Researcher: A leucine on a strand lies at the heart of this site on the Sm-like protein LSM1B, from Pentapetalae, and a 63-residue minibinder is modelled against it.

The target sequence is: MSWAGPEEIYLSTSLASYLDRKLLVLLRDGRKLMGTLRSFDQFANAVLEGACERVIVGEQYCDIPLGLYVIRGENVVLIGELDTEREELPPHMIRVSEAEIKRAQKVEREASELRGTMRKRMEFLDFD

The starting binder is: SIRIRSVYVVDGRILLIPVDGERLEGPATLDRLEFLDRMLREQNVPPSESFRRAYERLKREAQ

Here is the predicted structure of the unmutated complex.
């Protein structure tokens, strides 16, 4: 296929129904972005107004402001409409700084890597 | 950094249910299923039957 394929057509069609609404986007680098959809094209490139990246680790979160943000359609994995009821954070969630949430992400990543390592060791019976 | 509860494929669409927050959707393409398969494995979340079937089908079609 030498032009935009069915997936870009699917995404751009879906984006049309979200115009001027708050949108959630999962990107290929794993980031989750939120913002109001103001513009898009046939390749699912999109412009979000008032955009932010919401990062949640355990009971901590940070909404990192991005402002007016251009998303490249090639980086879009999934999209969803922001439903304030379902995106309402539980009252015990703690807003932290960007530095603190990045530290928390590092700790969580390290814990996840340890769990994966232990699973592989159980399969092979060797310890490293 | 989204935490996944489950991922389904229904009628050519991906439906991702996160642990927290709203559902996400997108087209069920091979590259997206590959991406999500990696995330599921990293998070130790078993794929649903619908996800597994769609992924195997798309791999065969890509030959």
């Amino acid at each position: 296929m030498s032009w935009a394929g069915p997936e870009e057509i699917y995404l751009s069609t879906s984006l049309a129904s979200y115009l001027d609404r708050k949108l959630l986007v999962l990107l290929r680098d794993g980031r989750k972005l939120m913002g109001t959809l103001r513009s898009f094209d046939q390749f699912a490139n999109a412009v979000l107004e008032g955009a932010c990246e919401r990062v949640i680790v355990g009971e901590q979160y940070c909404d990192i402001p991005l402002g007016l943000y251009v998303i490249r359609g090639e980086n879009v994995v999934l999209i969803g409409e922001l439903d304030t009821e379902r995106e309402e954070l539980p009252p015990h969630m703690i807003r932290v700084s960007e530095a603190e949430i990045k530290r928390a992400q590092k700790v969580e990543r390290e814990a996840s890597e340890l769990r994966g390592t232990m699973r592989k060791r159980m399969e092979f019976l060797d310890f490293d | 950094s989204i935490r996944i509860r489950s991922v389904y494929v229904v009628d050519g669409r991906i439906l991702l249910i996160p642990v927290d927050g709203e559902r996400l959707e997108g087209p069920a393409t091979l590259d997206r299923l590959e991406f999500l398969d990696r995330m599921l494995r990293e998070q130790n979340v078993p794929p649903s039957e619908s996800f597994r079937r769609a992924y195997e089908r798309l791999k065969r079609e890509a030959q």

How should I read the comparisons?

Modeller: Every structure and binding outcome here is a computational estimate, and none has been measured. Each design is compared with the template, meaning the best design so far.

Researcher: What does Phe35Arg do, in the binder's first helix?

Modeller: Predicted affinity decreases sharply. Phe35 rests against target Arg28 and Val77, whereas the arginine design has no reliable placement. The likely costs are lost nonpolar packing and a positive charge brought near Arg28.

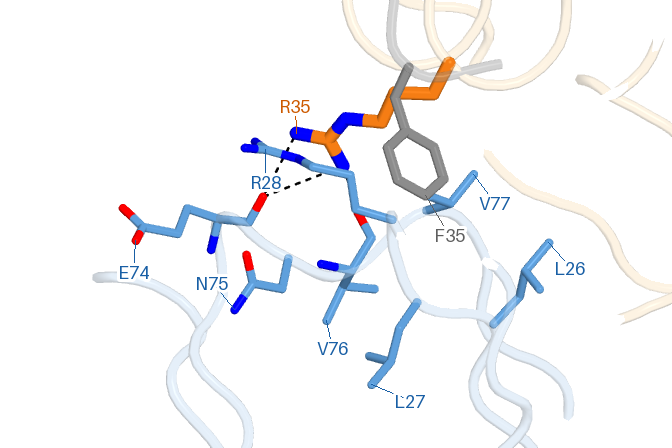
Phe35Arg is shown with the old side chain in gray, the new one in orange and target residues, including Arg28 and Val77, in blue. These views use one predicted model apiece and draw its polar contacts as dashes; the description keeps to bonds found in a majority of the models.

Researcher: And Phe35Tyr?

Modeller: It ranks about level with the template, so Phe35 stays. Tyrosine keeps the contacts with target Arg28 and Val77, suggesting that an aromatic ring suits this spot and the hydroxyl adds little.

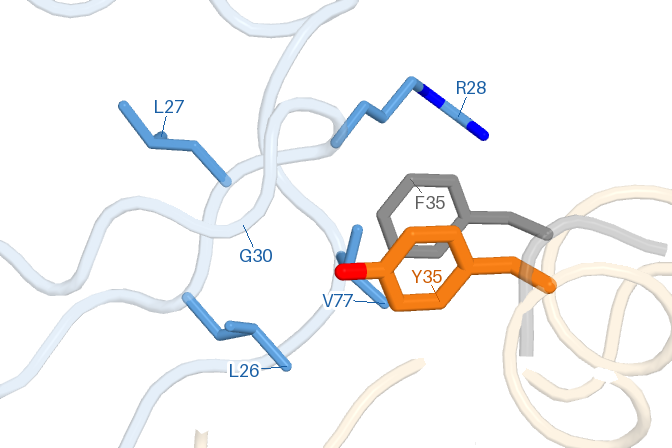
Phe35Tyr is shown beside target Leu26, Arg28 and Val77.

Researcher: What about Ser1Gly, at the binder's N-terminus?

Modeller: Predicted binding is essentially unchanged, and the edit is left out. Serine only grazes target Gly30, Ile56 and Gln105, and glycine is similarly loose against Lys32 and Ile56, so little seems to be at stake.

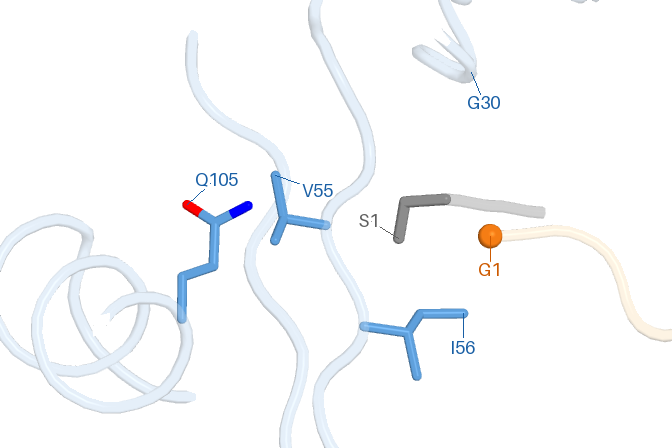
Ser1Gly appears with target Gly30, Ile56 and Gln105.

Researcher: How does Glu22Asn fare, on the binder's third strand?

Modeller: It ranks higher and becomes the template. Glutamate lies against target Leu82 and Asp83, putting negative charges close together. Asparagine still touches Asp83 and hydrogen-bonds to the backbone of target Glu81. Relief of repulsion, the new bond or both may explain the gain.

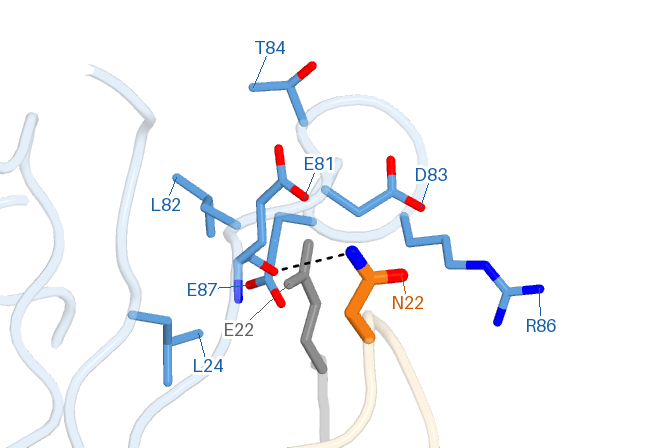
Glu22Asn is drawn among target Glu81, Leu82 and Asp83.

Researcher: And Leu24Phe, along the same strand?

Modeller: That is computed to be strongly unfavorable. Binder Leu24 nestles among the target's Leu24, Leu78, Ile79 and Gly80, but with phenylalanine no convincing complex emerges. Both residues are hydrophobic, so the larger, rigid ring probably fits poorly.

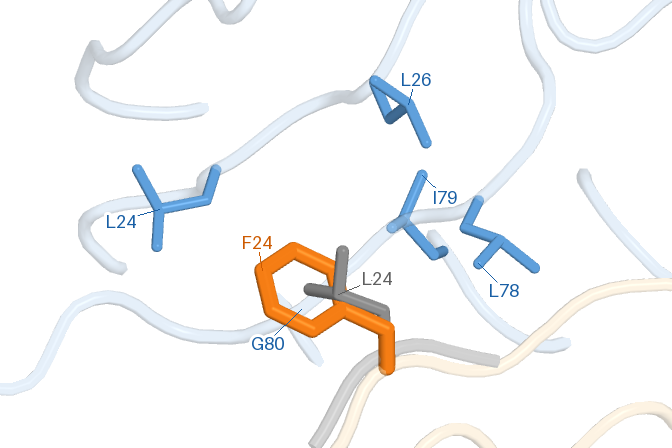
Binder Leu24Phe is shown with the target's Leu24, Leu78 and Ile79.

Researcher: What happens next door with Glu25Leu?

Modeller: The design ranks far lower. Glu25 hydrogen-bonds to target Tyr10 and Tyr18, while its backbone pairs with that of target Ile79. A leucine side chain cannot accept hydrogen bonds, which may be why the binder's position becomes uncertain.

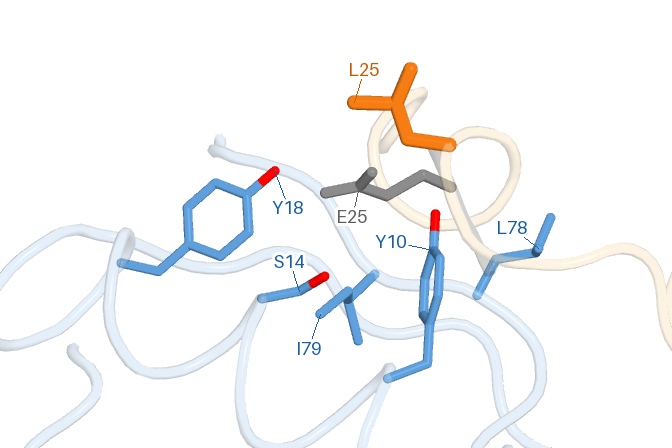
Glu25Leu is laid onto the template's pose near target Tyr10, Tyr18 and Ile79.

Researcher: What of Gly21Glu, earlier in that strand?

Modeller: It is predicted to impair binding severely. Gly21 only brushes target Arg86 and Glu87, yet the edited binder has no dependable pose. Such light contacts explain little. The position may need glycine's small size or backbone freedom, or Glu87 may repel the new charge.

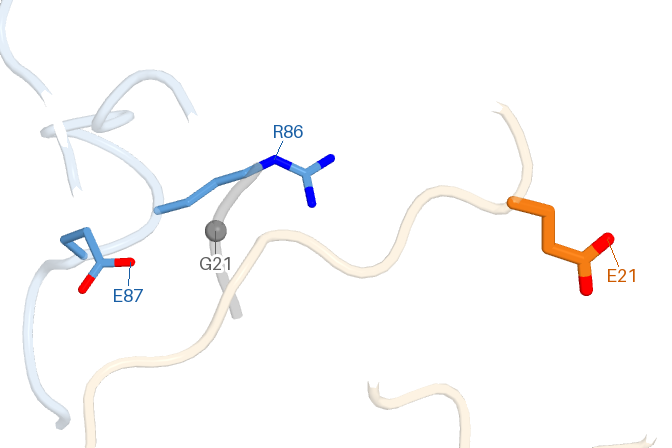
Gly21Glu is overlaid on the template's pose beside target Arg86 and Glu87.

Researcher: How does Glu25Gly compare with the template?

Modeller: The calculation heavily disfavors it and yields no trustworthy arrangement. Glycine could in principle keep the backbone bond to target Ile79, but it has no side chain to offer the target's tyrosines, and its flexibility may loosen the strand.

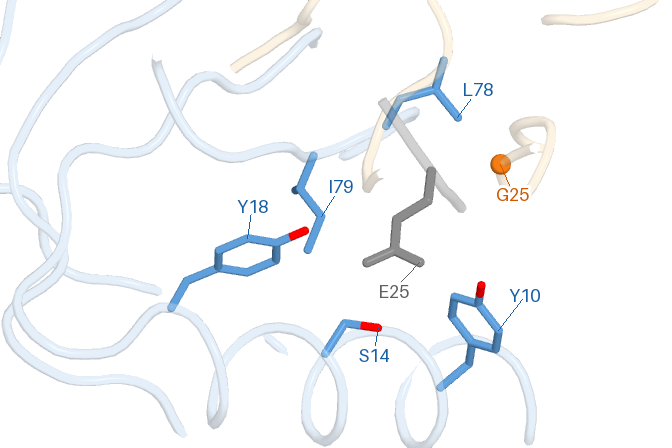
Glu25Gly is placed on the template's pose with target Tyr10, Tyr18 and Ile79.

Researcher: And Pro27Met, further along the third strand?

Modeller: Predicted affinity decreases steeply. Proline sits against Glu7, Tyr10 and Leu11 on a target helix, while the methionine design cannot be placed reliably. A compact ring that restrains the backbone plausibly fits here better than a long, flexible chain.

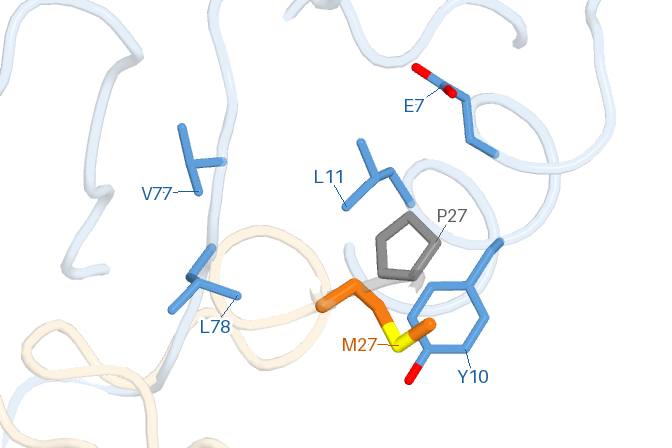
Pro27Met is superimposed on the template's pose by target Glu7, Tyr10 and Leu11.

Researcher: What does Ile2Asp do in the binder's opening loop?

Modeller: The ranking hardly moves, and Ile2 is retained. Isoleucine leans on target Leu26 and Lys32. Aspartate instead forms a salt bridge with Lys32 and touches target Ile56, so one set of contacts apparently compensates for the other.

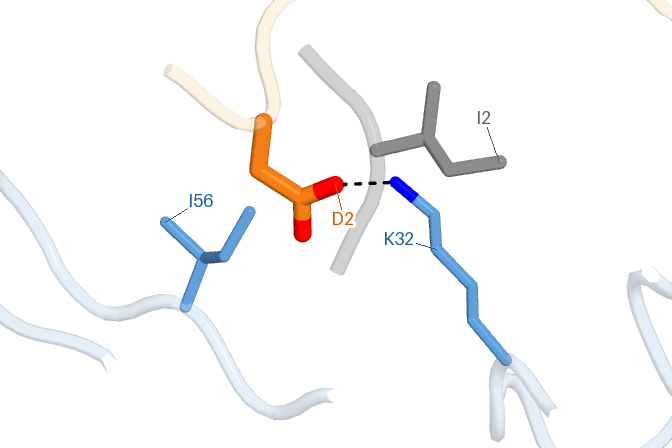
Ile2Asp is shown near target Lys32 and Ile56, with the old binder laid onto the new pose.

Researcher: What about Arg32Glu, in the first helix?

Modeller: It ranks far below the template. Although Arg32 lies near the like charge of target Arg28, it forms a salt bridge with target Glu7, hydrogen-bonds to the backbone of Val76 and Val77, and packs against Val77. Glutamate keeps that packing and pairs with Arg28, but gives up arginine's polar bonds. Binder Asp31 also loses its bridge to Arg28, while binder Gly26 gains a backbone hydrogen bond to target Tyr10. The losses seem to outweigh the gains.

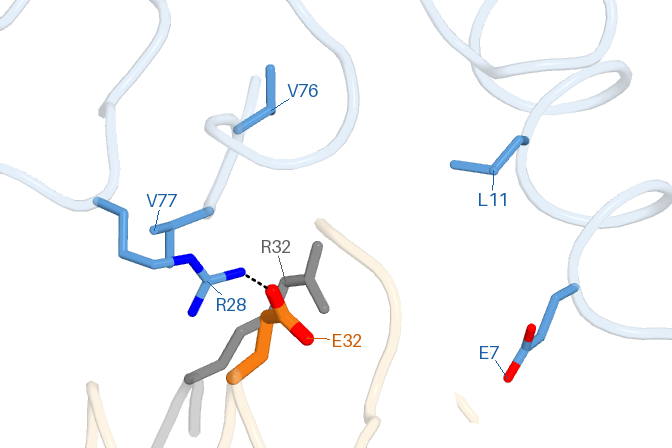
Arg32Glu is drawn with target Glu7, Arg28, Val76 and Val77.

Researcher: And Glu25Met?

Modeller: This edit is computed to be highly unfavorable, and the bound arrangement is unresolved. Methionine has roughly glutamate's reach but no carboxylate for target Tyr10 and Tyr18. Taken with leucine and glycine, it suggests that polar character matters here.

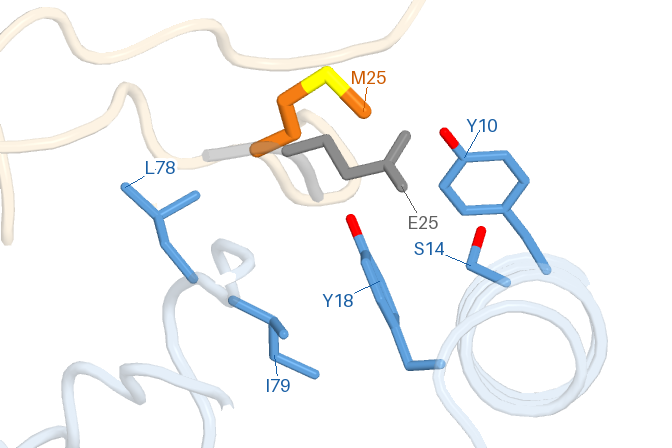
Glu25Met appears beside target Tyr10, Tyr18 and Ile79.

Researcher: How does Asp20Asn do, in the loop before the third strand?

Modeller: It is predicted to improve binding and joins Glu22Asn in the template. Both residues merely skim target Arg86 and Glu87, so the contacts don't explain the gain. Removing a negative charge near Glu87 is one possibility.

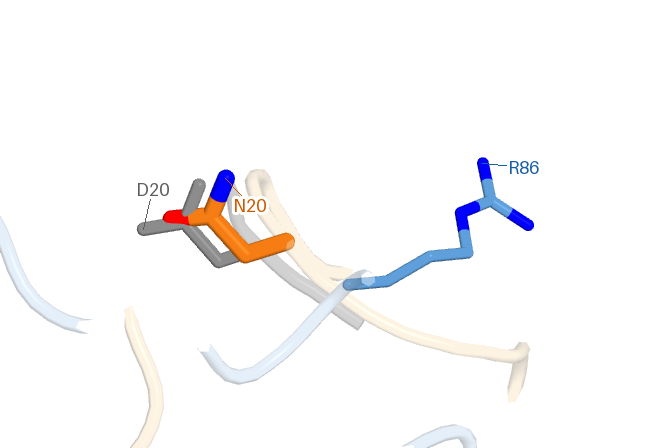
Asp20Asn is shown next to target Arg86.

Researcher: What is the result for Arg32Met?

Modeller: Predicted affinity decreases greatly, and no clear pose remains. Methionine is long, but cannot reproduce arginine's salt bridge to target Glu7 or its hydrogen bonds to the Val76 and Val77 backbone. Both replacements therefore point to the importance of arginine's charged tip.

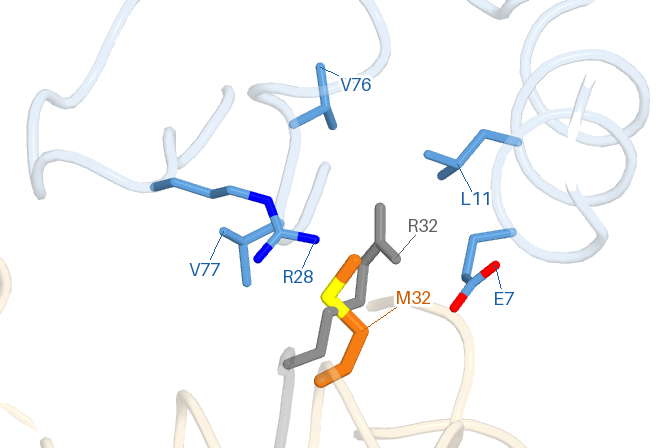
Arg32Met is pictured among target Glu7, Val76 and Val77.

Researcher: And Gly26Ala, in the third strand?

Modeller: It ranks much lower. Glycine lightly contacts target Tyr10, Leu11, Val77 and Leu78. Alanine presses on Leu78, and binder Leu36 loses its own contact with that residue. The added methyl may act as a wedge between closely fitted surfaces.

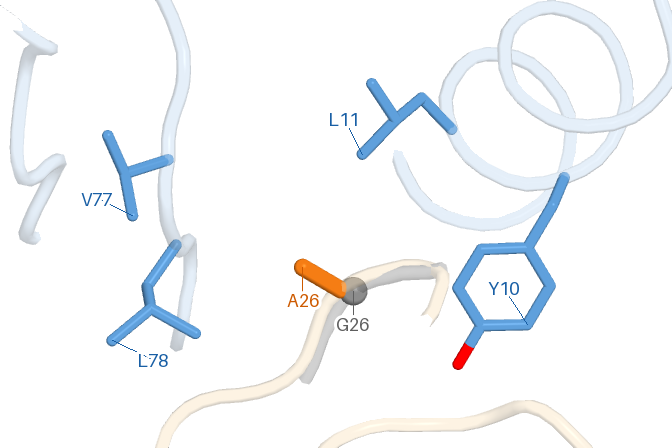
Gly26Ala is shown with target Tyr10, Leu11, Val77 and Leu78.

Researcher: What about Leu16Met, on the second strand?

Modeller: The calculation is roughly indifferent, so the template keeps Leu16. Either side chain rests on target Leu78, which suggests some latitude in hydrophobic shape here.

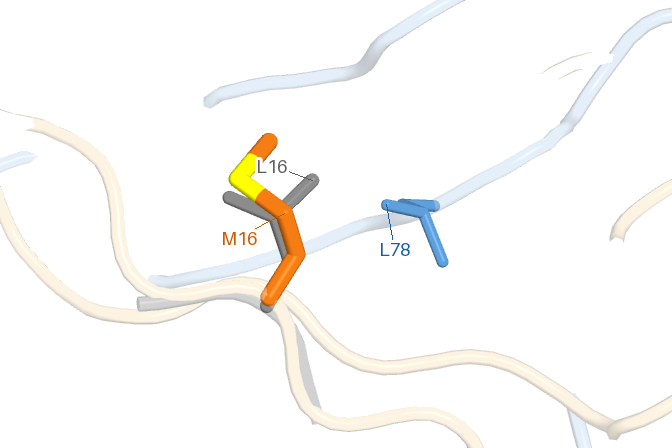
Leu16Met is drawn against target Leu78.

Researcher: How does Pro18Glu fare on that strand?

Modeller: Predicted affinity increases, and the edit enters the template. Proline has no consistent target contact, whereas glutamate forms a salt bridge with target Lys32, despite the like charge of Glu87 nearby. Binder Asn20 now lies against target Arg86 and hydrogen-bonds to its backbone and to Glu87. In exchange, binder Asn22 loses its bond to target Glu81, and binder Glu25 its bond to target Tyr18. The benefit may come from both the bridge and the resettled loop.

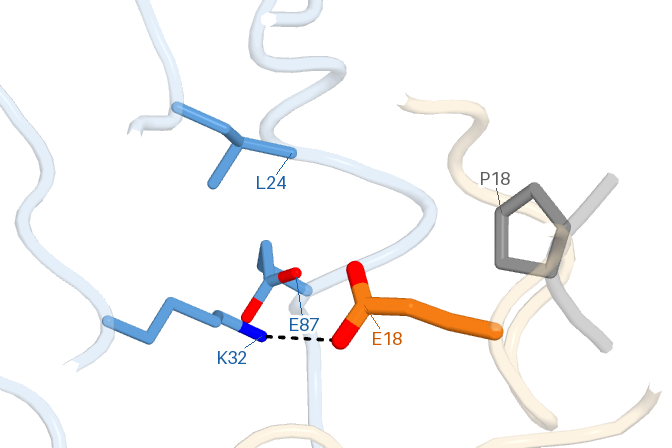
Pro18Glu appears with target Leu24, Lys32 and Glu87.

Researcher: And Leu36Tyr, in the first helix?

Modeller: It is strongly disfavored by the calculation. Leu36 packs against target Leu78, and with tyrosine the binder has no credible placement. A bulky ring with a polar hydroxyl is probably hard to accommodate in this nonpolar cluster.

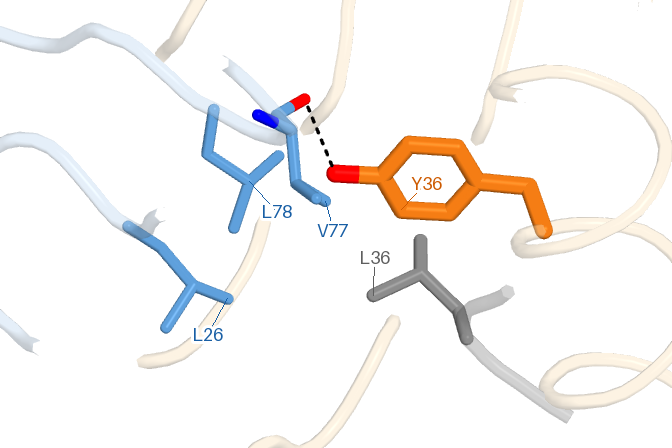
Leu36Tyr is shown near target Leu26, Val77 and Leu78.

Researcher: Which design ranks highest overall?

Modeller: The one carrying Glu22Asn, Asp20Asn and Pro18Glu. It ranks far above the start, and its interface is predicted with confidence.

Its sequence is: SIRIRSVYVVDGRILLIEVNGNRLEGPATLDRLEFLDRMLREQNVPPSESFRRAYERLKREAQ

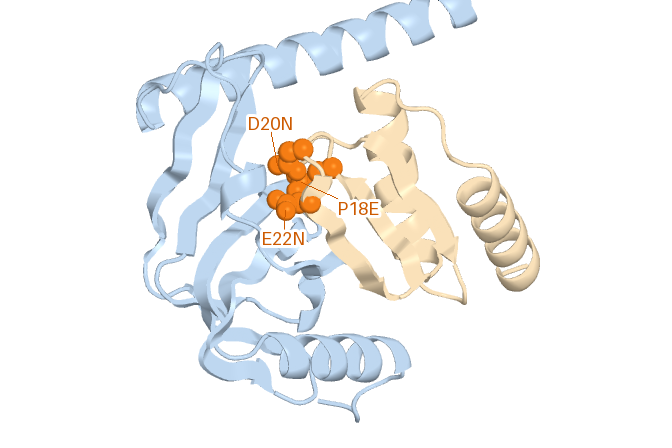
The whole final complex shows the target in pale blue and the binder in pale orange, with Pro18Glu, Asp20Asn and Glu22Asn as orange spheres.

Researcher: So what does this target want from a binder?

Modeller: The predictions favor a closely fitted hydrophobic centre, with binder Ile14, Leu16, Leu24 and Leu36 around target Leu78. Methionine is tolerated at binder position 16, but the aromatic replacements at 24 and 36 are disfavored. Position 35 does suit a ring, either phenylalanine or tyrosine, rather than arginine.

On the binder's third strand, which pairs with target Ile79, they favor keeping Gly21, Gly26 and Pro27 over the larger residues tried. Glu25 is preferred to all its replacements, though only its backbone bond persists in the final model, so the reason is uncertain. Binder Arg32 is best kept, apparently to reach target Glu7 and the Val76 and Val77 backbone.

The binder's first two positions tolerate the edits tried. The predicted gains lie toward the target's Asp83 and Glu87, where the calculation favors neutral asparagines over acids at binder positions 20 and 22, along with a glutamate at 18 that can reach target Lys32.